# Nanobody substitutions at the interface with a chromo domain-containing protein

The target is a chromo domain-containing protein from Planctomycetota, possibly a single domain of it.

Target sequence: MPAKRTKLASGARVRIKPGTKIPEVPDVCADDWTGVVVEAKGRAANLQYIIEWDDETEARMPQEFIQECEQAGLFYKMACLPHTEVEAIS

Starting nanobody sequence: EVQLVESGGGLVQPGRSLTLSCAASGFTIKGQVMGWYRQAPGKQRELVAAIAEYRTKYADSVKGRFTISRDNAKNSIYLQMNSLRPEDTALYYCAALRFFQSPLEYWGQGTQVTVSS

In silico complex, binder last:
């Protein structure tokens, strides 16, 4: 699939592309998780987005997973992902 | 050098209020997830409240009583604790939290809160 060429701004609404793997959540399907870009890091091929998940996405997370994250000190409402795994939505 | 310095702890009677402060240096809290944890003797450390840029999260036991806030200009976070109960007694830590694919984690030394009659 063609890569997204435009850098997304803070506040942009985004969706996670199908097939994206988040190592911290091996048992949870993250396809179509949605949120908002907080900040962009890096440049060009190394561009990453810090994304804060929305309430709809949080509601789809299993409670067991949420409890495991909280016990491990991992904030489950946010992620840093490569730009190639994120697409804008409107 | 990263430092998180908590203040505002103390001994208070049940039903009273305290405000905890945490000043960060050596990094900018903007773009980070900051939070307050607490640990009572013999118990595991637990998240009390967390604040990202747009969202907050509270432990069920403190919802409606505690409020977390951030001031990016002062590079600080705060915890307003109202209607304190004896079970809120703990060492309270300020932290920068890990999130998905971001391993950054920093901890303060903690400030003691004791709620007793």
């Amino acid at each position: 699939m063609p890569a997204k060429r435009t850098k997304l701004a803070s506040g942009a609404r985004v969706r996670i592309k199908p097939g994206t793997k988040i190592p911290e959540v091996p048992d949870v399907c993250a396809d179509d998780w949605t949120g908002v870009v907080v900040e962009a890091k890096g440049r060009a091929a190394n561009l990453q987005y810090i994304i804060e998940w929305d309430d709809e996405t949080e509601a789809r997370m299993p409670q067991e997973f949420i409890q495991e994250c909280e016990q491990a000190g991992l904030f489950y409402k946010m992620a840093c992902l490569p730009h190639t795994e994120v697409e804008a939505i409107s | 050098e990263v430092q998180l310095v908590e203040s505002g702890g103390g001994l208070v009677q049940p039903g009273r209020s305290l405000t905890l402060s945490c000043a960060a240096s050596g990094f900018t809290i903007k773009g980070q997830v900051m939070g307050w944890y607490r640990q009572a003797p013999g118990k595991q450390r637990e998240l009390v409240a967390a604040i990202a840029e747009y969202r907050t999260k509270y432990a069920d036991s403190v919802k409606g009583r505690f409020t977390i806030s951030r001031d990016n200009a002062k590079n600080s976070i705060y915890l307003q604790m109202n209607s304190l109960r004896p079970e809120d007694t703990a060492l309270y830590y300020c932290a920068a939290l890990r999130f998905f694919q971001s391993p950054l984690e920093y901890w303060g030394q903690g400030t003691q809160v004791t709620v007793s009659s």

All structures and binding effects described here are computed predictions, and none has been measured.

## CDR1 and CDR2 beside the target strands

The first candidate changes G to N at position 31 in CDR1 (numbering is sequential along each chain) and scores below the starting design. The glycine only grazes target E39, I50 and M78. With asparagine, the nanobody cannot be placed reliably on the target, so no contacts are available to explain the result. The starting design remains the template, the best design so far and the one on which the next candidate is built.

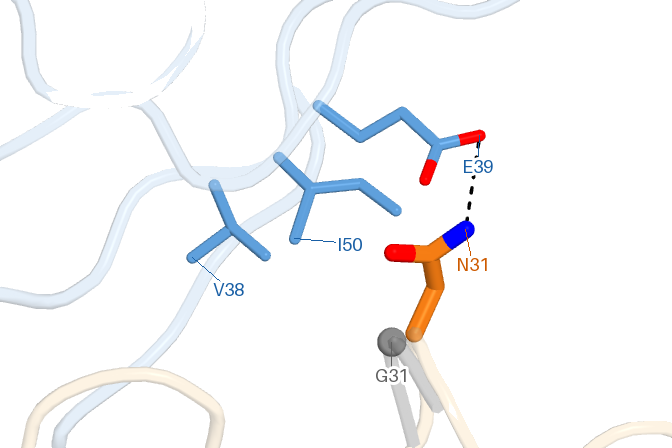
G to N at position 31 near target V38, E39 and I50, with the old side chain in gray, the new one in orange and target residues in blue. Here and below, any dashes link polar atoms that lie close in one sampled model; only those that persist from model to model count as bonds in the text.

Substituting Y to R at position 54 in CDR2 is predicted to destabilize the complex. The tyrosine lies against target V36, V38 and E52, and its backbone hydrogen-bonds to E52. The arginine candidate has no dependable binding geometry. Although arginine could in principle pair with the glutamate, its charged tip may be a poor neighbor for the valines. Y54 is kept.

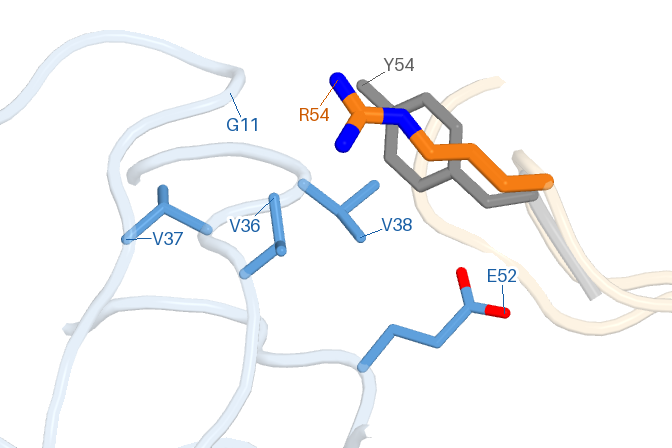
Y to R at position 54, with target V36, V37, V38 and E52.

For E to P at position 53 in CDR2, the predicted effect is positive. The glutamate touches target V38, whereas proline reaches both V38 and M78. Nearby, binder Y54 gains a hydrogen bond to the backbone of target V37, and binder R55 loses its packing against target D55. A nonpolar ring probably suits this patch better than a carboxylate, and it may also steady the loop. This candidate becomes the template.

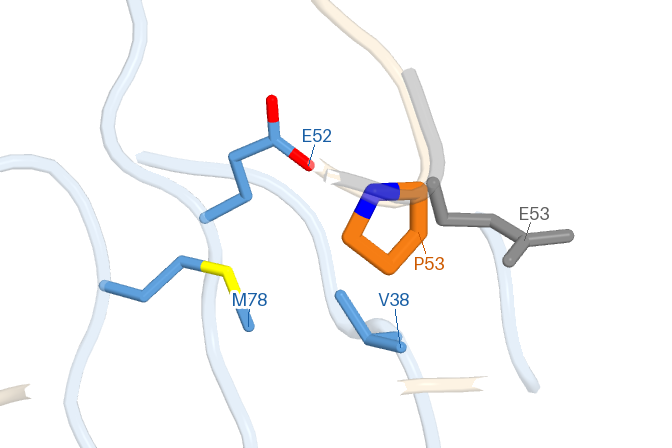
E to P at position 53, with target V38, E52 and M78.

## CDR3 against the target loops

Changing L to Y at position 97 in CDR3 is expected to reduce affinity sharply. The leucine rests on target F75, and the tyrosine candidate yields no trustworthy model of the complex. The longer, rigid ring and its hydroxyl may not fit the space that leucine fills. The template keeps L97.

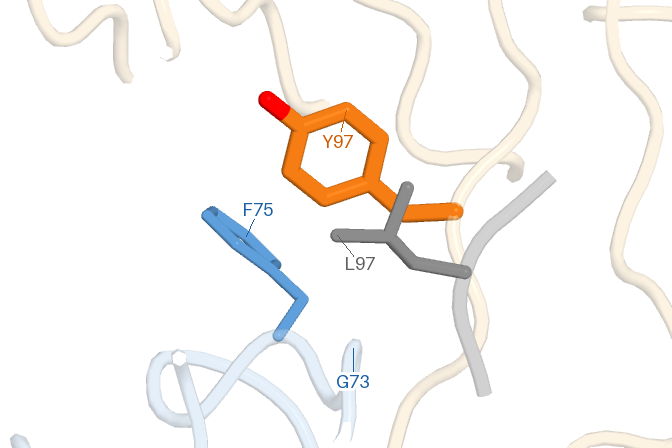
L to Y at position 97, with target G73 and F75.

A candidate with Q to N at position 101, also in CDR3, scores far below the template. The glutamine contacts target P23, E24 and C80, and hydrogen-bonds to E24 through both its side chain and its backbone. How the asparagine candidate would sit is uncertain. Because it keeps the amide but is one methylene shorter, the result suggests that reach matters here.

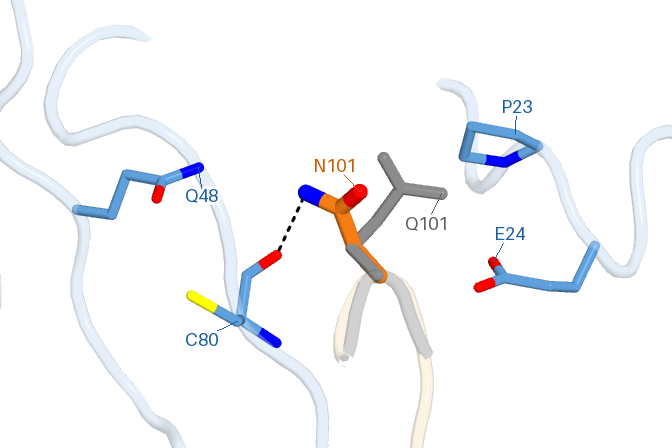
Q to N at position 101, with target P23, E24, Q48 and C80.

On the same template, Q to F at position 101 is predicted to destabilize the complex strongly. No reliable arrangement emerges for this candidate. A phenyl ring cannot reproduce the side-chain hydrogen bond to target E24, and its bulk may be an added burden.

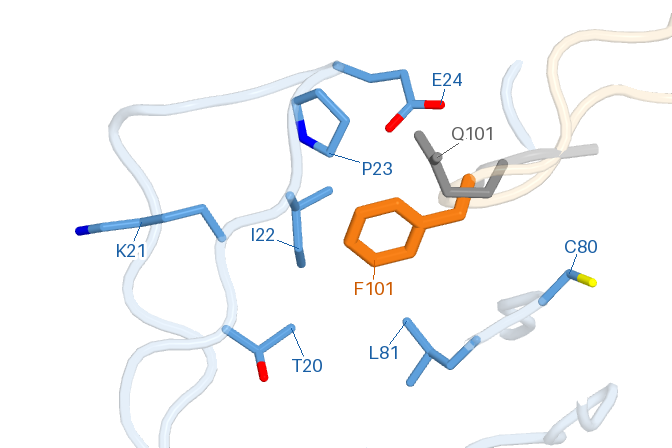
Q to F at position 101, with target I22, P23, E24, C80 and L81.

With Q to P at position 101, the predicted effect is strongly negative, and the binding geometry is again unresolved. Proline has neither a side-chain amide nor a backbone NH, so it plausibly disrupts both ways in which glutamine engages target E24. The template retains Q101.

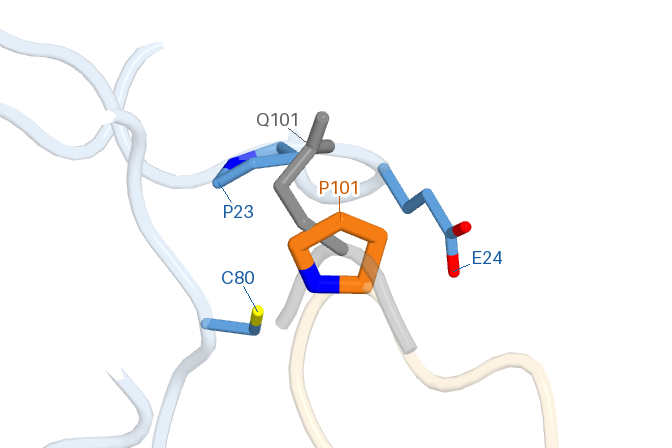
Q to P at position 101, with target P23, E24 and C80.

## Around target E39 and E52

The substitution G to N at position 31, now made on the template carrying P53, is predicted to stabilize the complex. Here the glycine makes only marginal contact with target M78, while asparagine settles against V38 and hydrogen-bonds to E39. An amide is a natural donor to that carboxylate. This candidate differs from the earlier N31 candidate only at position 53, so the benefit depends on that residue, perhaps because both side chains adjoin target V38. N31 is carried forward.

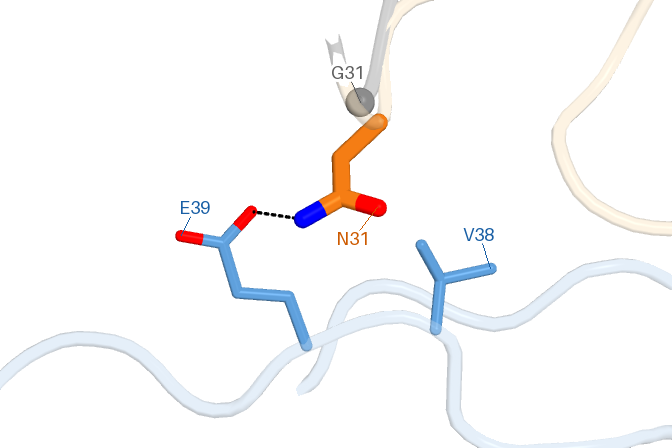
G to N at position 31, with target V38 and E39.

In CDR2, R to N at position 55 is expected to enhance affinity. The arginine lies along target E52 and forms a salt bridge with target D55, but it also brings a positive charge close to target K77. Asparagine preserves the backbone hydrogen bond to E52 and adds one from its side chain. Elsewhere, binder N31 gains packing against target E39, and binder K57 now approaches the like charge of K77. A short, neutral donor seems to suit these mixed charges well enough to outweigh the lost salt bridge. N55 joins the template.

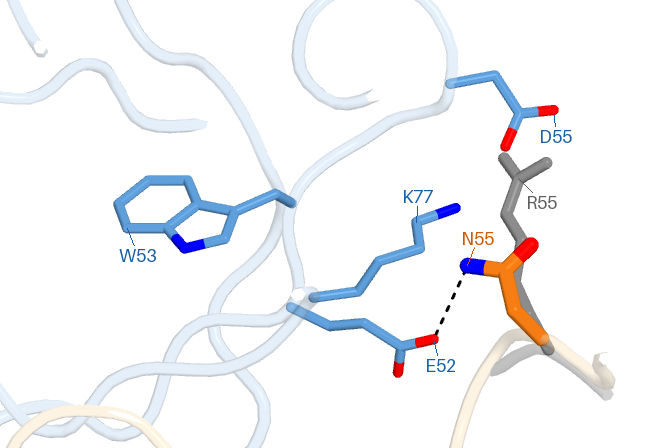
R to N at position 55, with target E52, W53, D55 and K77.

## The nonpolar surfaces around target L74, F75 and M78

Substituting F to D at position 100 in CDR3 has a large negative predicted effect. The phenylalanine nestles among target I22, E24, V25, W33, F65, L74, Y76 and A79, while its backbone hydrogen-bonds to the backbones of M78 and C80. Aspartate merely brushes E24, L74 and C80, and those bonds disappear. The wider interface shifts too: framework residues Y37 and L47 of the binder release target E70, while binder A52 and K57 pick up contacts with target E52 and Y76, respectively. A small, charged side chain is probably ill suited to a mostly hydrophobic pocket bordered by a glutamate. F100 stays.

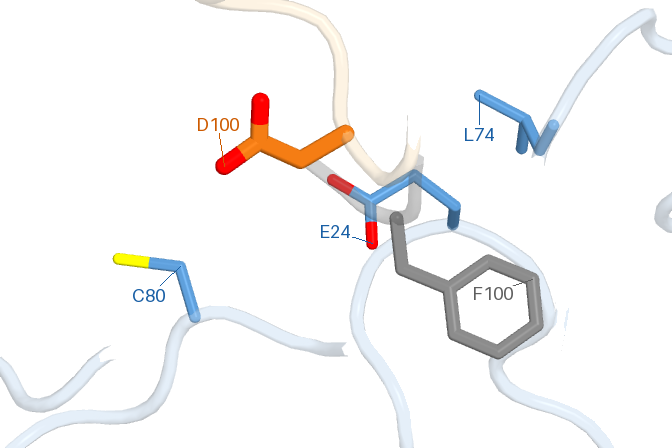
F to D at position 100, with the old binder overlaid on the new pose and target E24, L74 and C80 drawn.

The candidate with V to P at position 33 in CDR1 scores above the template. Both residues sit against target F75 and M78, and the only added contact is between binder L97 and target G73. The contacts therefore explain little of the gain, although proline may hold the backbone in a favorable shape while keeping the nonpolar packing. P33 is carried forward.

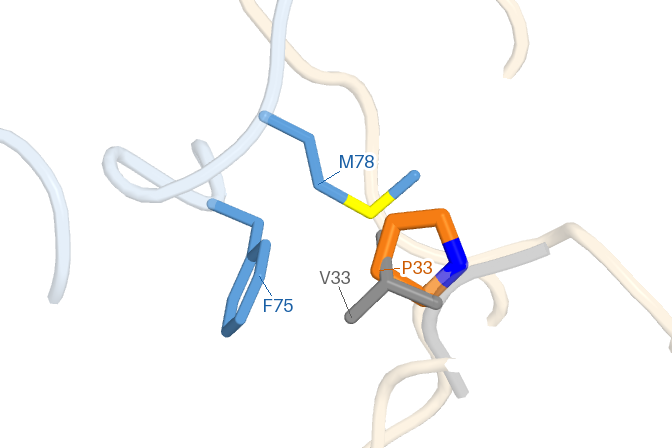
V to P at position 33, with target F75 and M78.

Changing L to D at position 97 is predicted to destabilize the complex severely. Leucine covers target G73 and F75, whereas aspartate keeps only a glancing contact with F75. Binder Y37 also loses its hydrogen bond to the backbone of target E70. Together with the tyrosine result, this suggests that the site needs a nonpolar side chain of moderate size, and L97 is retained.

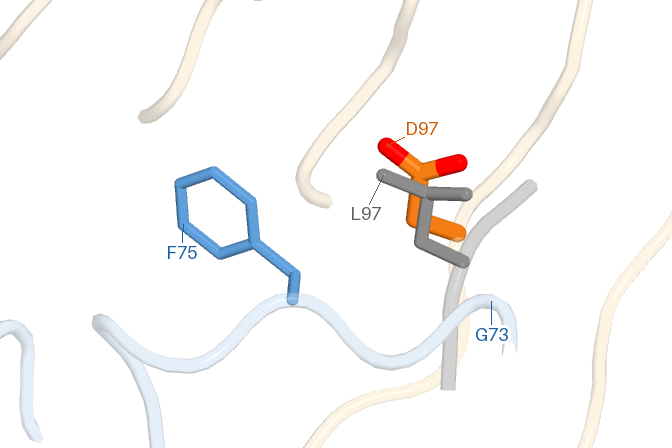
L to D at position 97, with target G73 and F75.

## Polar contacts of CDR3 and CDR2

A substitution of Q to W at position 101 is expected to reduce affinity greatly. In the current template, glutamine touches target P23 and bonds to E24 through its side chain and backbone. Tryptophan keeps the backbone bond and spreads across target P23, C80, L81 and P82, but loses the side-chain bond. Binder R98 and F99 gain contacts with target G73 and C80, respectively, while binder N55 loses packing against target E52. The extra surface apparently cannot replace a well-placed amide, and the template is unchanged.

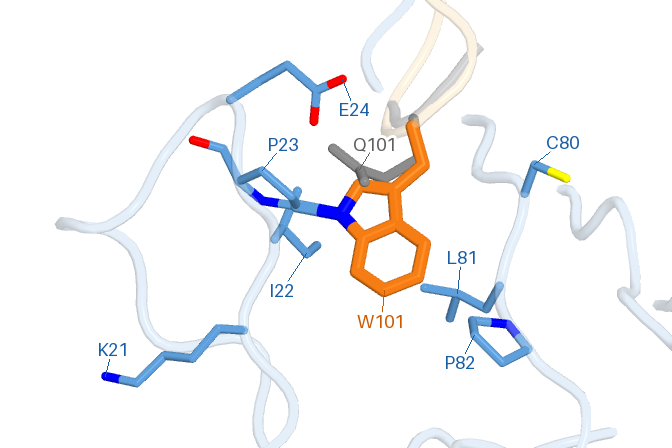
Q to W at position 101, with target P23, E24, C80, L81 and P82.

For K to Y at position 57 in CDR2, the predicted effect is negative. Lysine forms a salt bridge with target E58. Tyrosine instead hydrogen-bonds to target E52 and leans on F75 and K77, and binder A52 and Y54 gain contacts with target E52 and V37, respectively. However, binder Y37 and L47 lose their hold on target E70, and binder N55 no longer packs against E52. These losses and the missing salt bridge may outweigh the additions. K57 is kept.

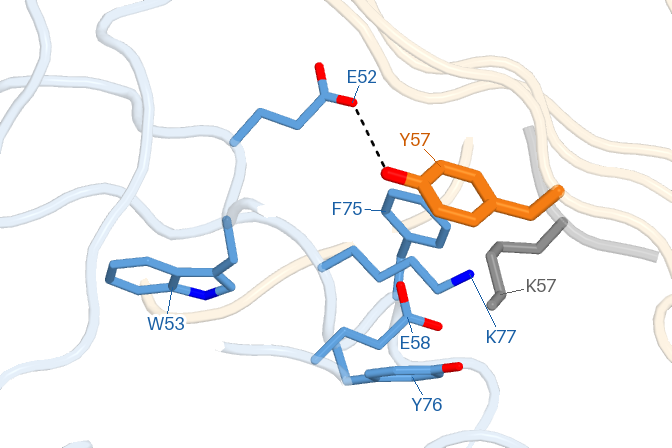
K to Y at position 57, with target E52, E58, F75 and K77.

The candidate carrying R to K at position 98 in CDR3 scores about level with the template. Like arginine, lysine hydrogen-bonds to the backbone of target A72, lies along L74 and pairs backbone to backbone with F75. It adds packing and a backbone bond with target G73, while binder F99 loses contact with F75. Either long, basic side chain seems able to serve, and the template keeps R98.

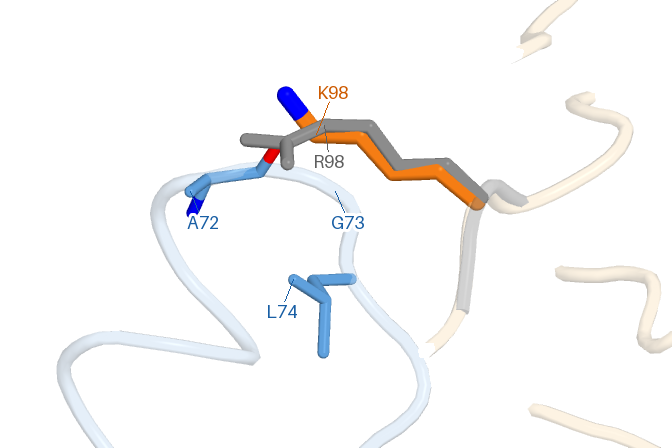
R to K at position 98, with target A72, G73 and L74.

The candidate carrying R to I at position 98 scores far below the template. Isoleucine still touches target L74 and makes backbone bonds with G73 and F75, but its side chain cannot donate a hydrogen bond to A72. Binder F99 loses contact with target F75, as it does with lysine, and binder F100 loses target W33. The comparison points to the A72 bond as important, though the branched shape of isoleucine may also disturb the loop. R98 remains.

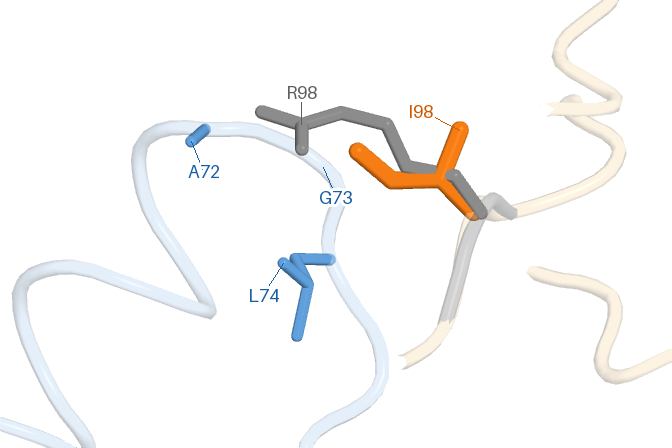
R to I at position 98, with target A72, G73 and L74.

## Contacts near target E24 and V36

Substituting F to L at position 100 is expected to leave affinity essentially unchanged. Leucine keeps the backbone bonds to target M78 and C80 and most of the pocket contacts, giving up F65 and adding packing against M78. Binder N55 and L97 lose packing against target E52 and G73, respectively. Set beside the aspartate result, this suggests that the pocket needs hydrophobic bulk but not necessarily an aromatic ring. The template retains F100.

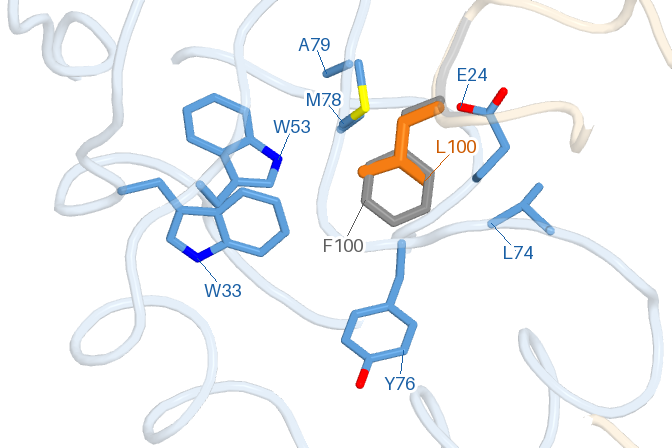
F to L at position 100, with target E24, W33, L74, Y76, M78 and A79.

With Y to V at position 54, the predicted effect is roughly neutral. Valine keeps the backbone hydrogen bond and packing with target E52, but does not reach V36 or V38. The tyrosine's contacts with those valines thus appear dispensable, and the earlier arginine result more likely reflects that residue's charge or length than the missing ring. Y54 stays in the template.

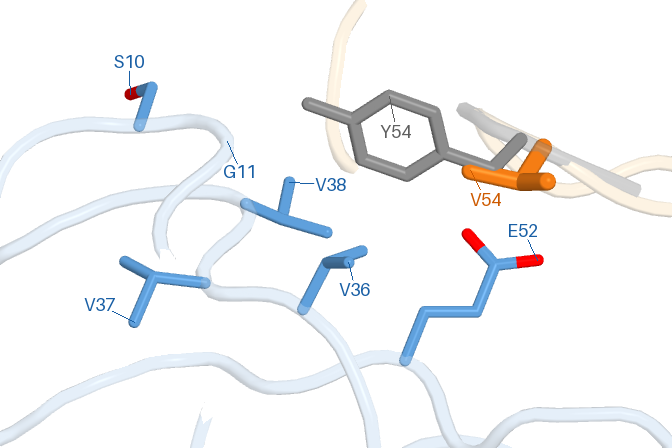
Y to V at position 54, with target V36, V37, V38 and E52.

Changing Q to H at position 101 is predicted to destabilize the complex strongly. Histidine touches target C80 but gives up the glutamine's contact with P23 and its hydrogen bonds to E24. The adjacent binder residue, F100, also loses target W33. Polarity alone seems insufficient, probably because the ring cannot place a donor where glutamine does. Q101 is retained.

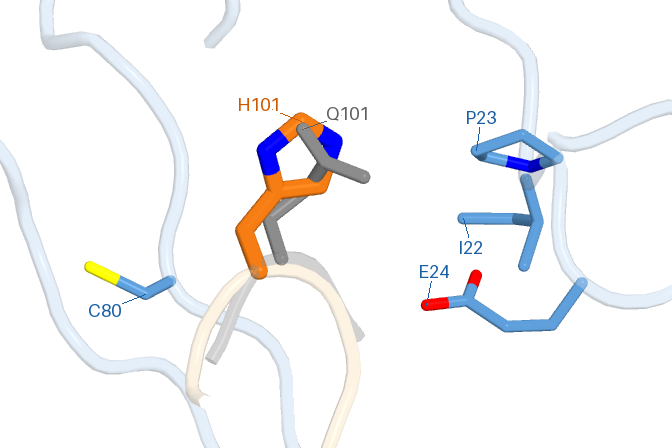
Q to H at position 101, with target I22, P23, E24 and C80.

## The whole interface

The best design of the series combines G to N at position 31, V to P at position 33, E to P at position 53 and R to N at position 55. It scores far above the starting design, and its interface is predicted with confidence.

Its sequence is: EVQLVESGGGLVQPGRSLTLSCAASGFTIKNQPMGWYRQAPGKQRELVAAIAPYNTKYADSVKGRFTISRDNAKNSIYLQMNSLRPEDTALYYCAALRFFQSPLEYWGQGTQVTVSS

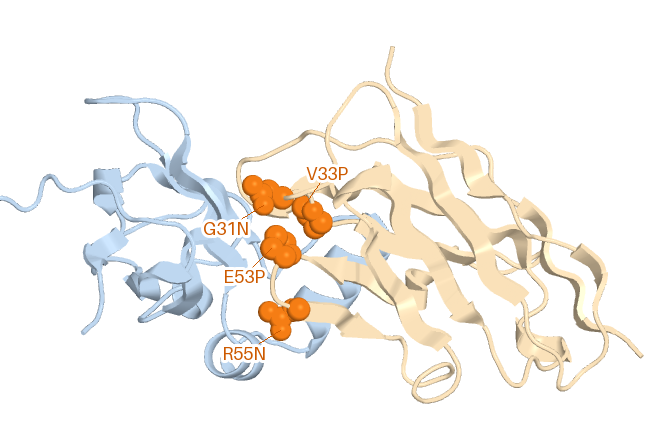
The whole final complex, with the target in pale blue, the binder in pale orange and the side chains that differ from the start as orange spheres.

The predictions favor a binder anchored by CDR3, where all the largest losses occur. Position 100 needs a substantial hydrophobic side chain, phenylalanine or leucine, in the pocket that includes target I22, W33, L74 and Y76, with its backbone paired to M78 and C80. Position 101 favors glutamine, which hydrogen-bonds to target E24, over every replacement tried. Position 98 accepts arginine or lysine, each able to reach the backbone of target A72, and position 97 favors leucine against target F75. Binder F99 covers target I50, F75, M78 and A79, although no substitution tests its contribution.

In CDR1 and CDR2, the predictions favor prolines at positions 33 and 53 against the nonpolar surface formed by target V38, F75 and M78. They also favor neutral amides facing the target's glutamates: N55 toward E52 and, once P53 is present, N31 toward E39. Position 54 tolerates tyrosine or valine. Position 57 does better with lysine, paired with target E58, than with tyrosine.

The changes to avoid are aspartate at position 97 or 100, tyrosine at 97, isoleucine at 98, arginine at 54, and shorter, aromatic or cyclic replacements for Q101. In these models, additional contact surface does not appear to make up for the loss of a well-placed hydrogen bond or salt bridge unless, as at position 55, the new side chain better matches the surrounding charges.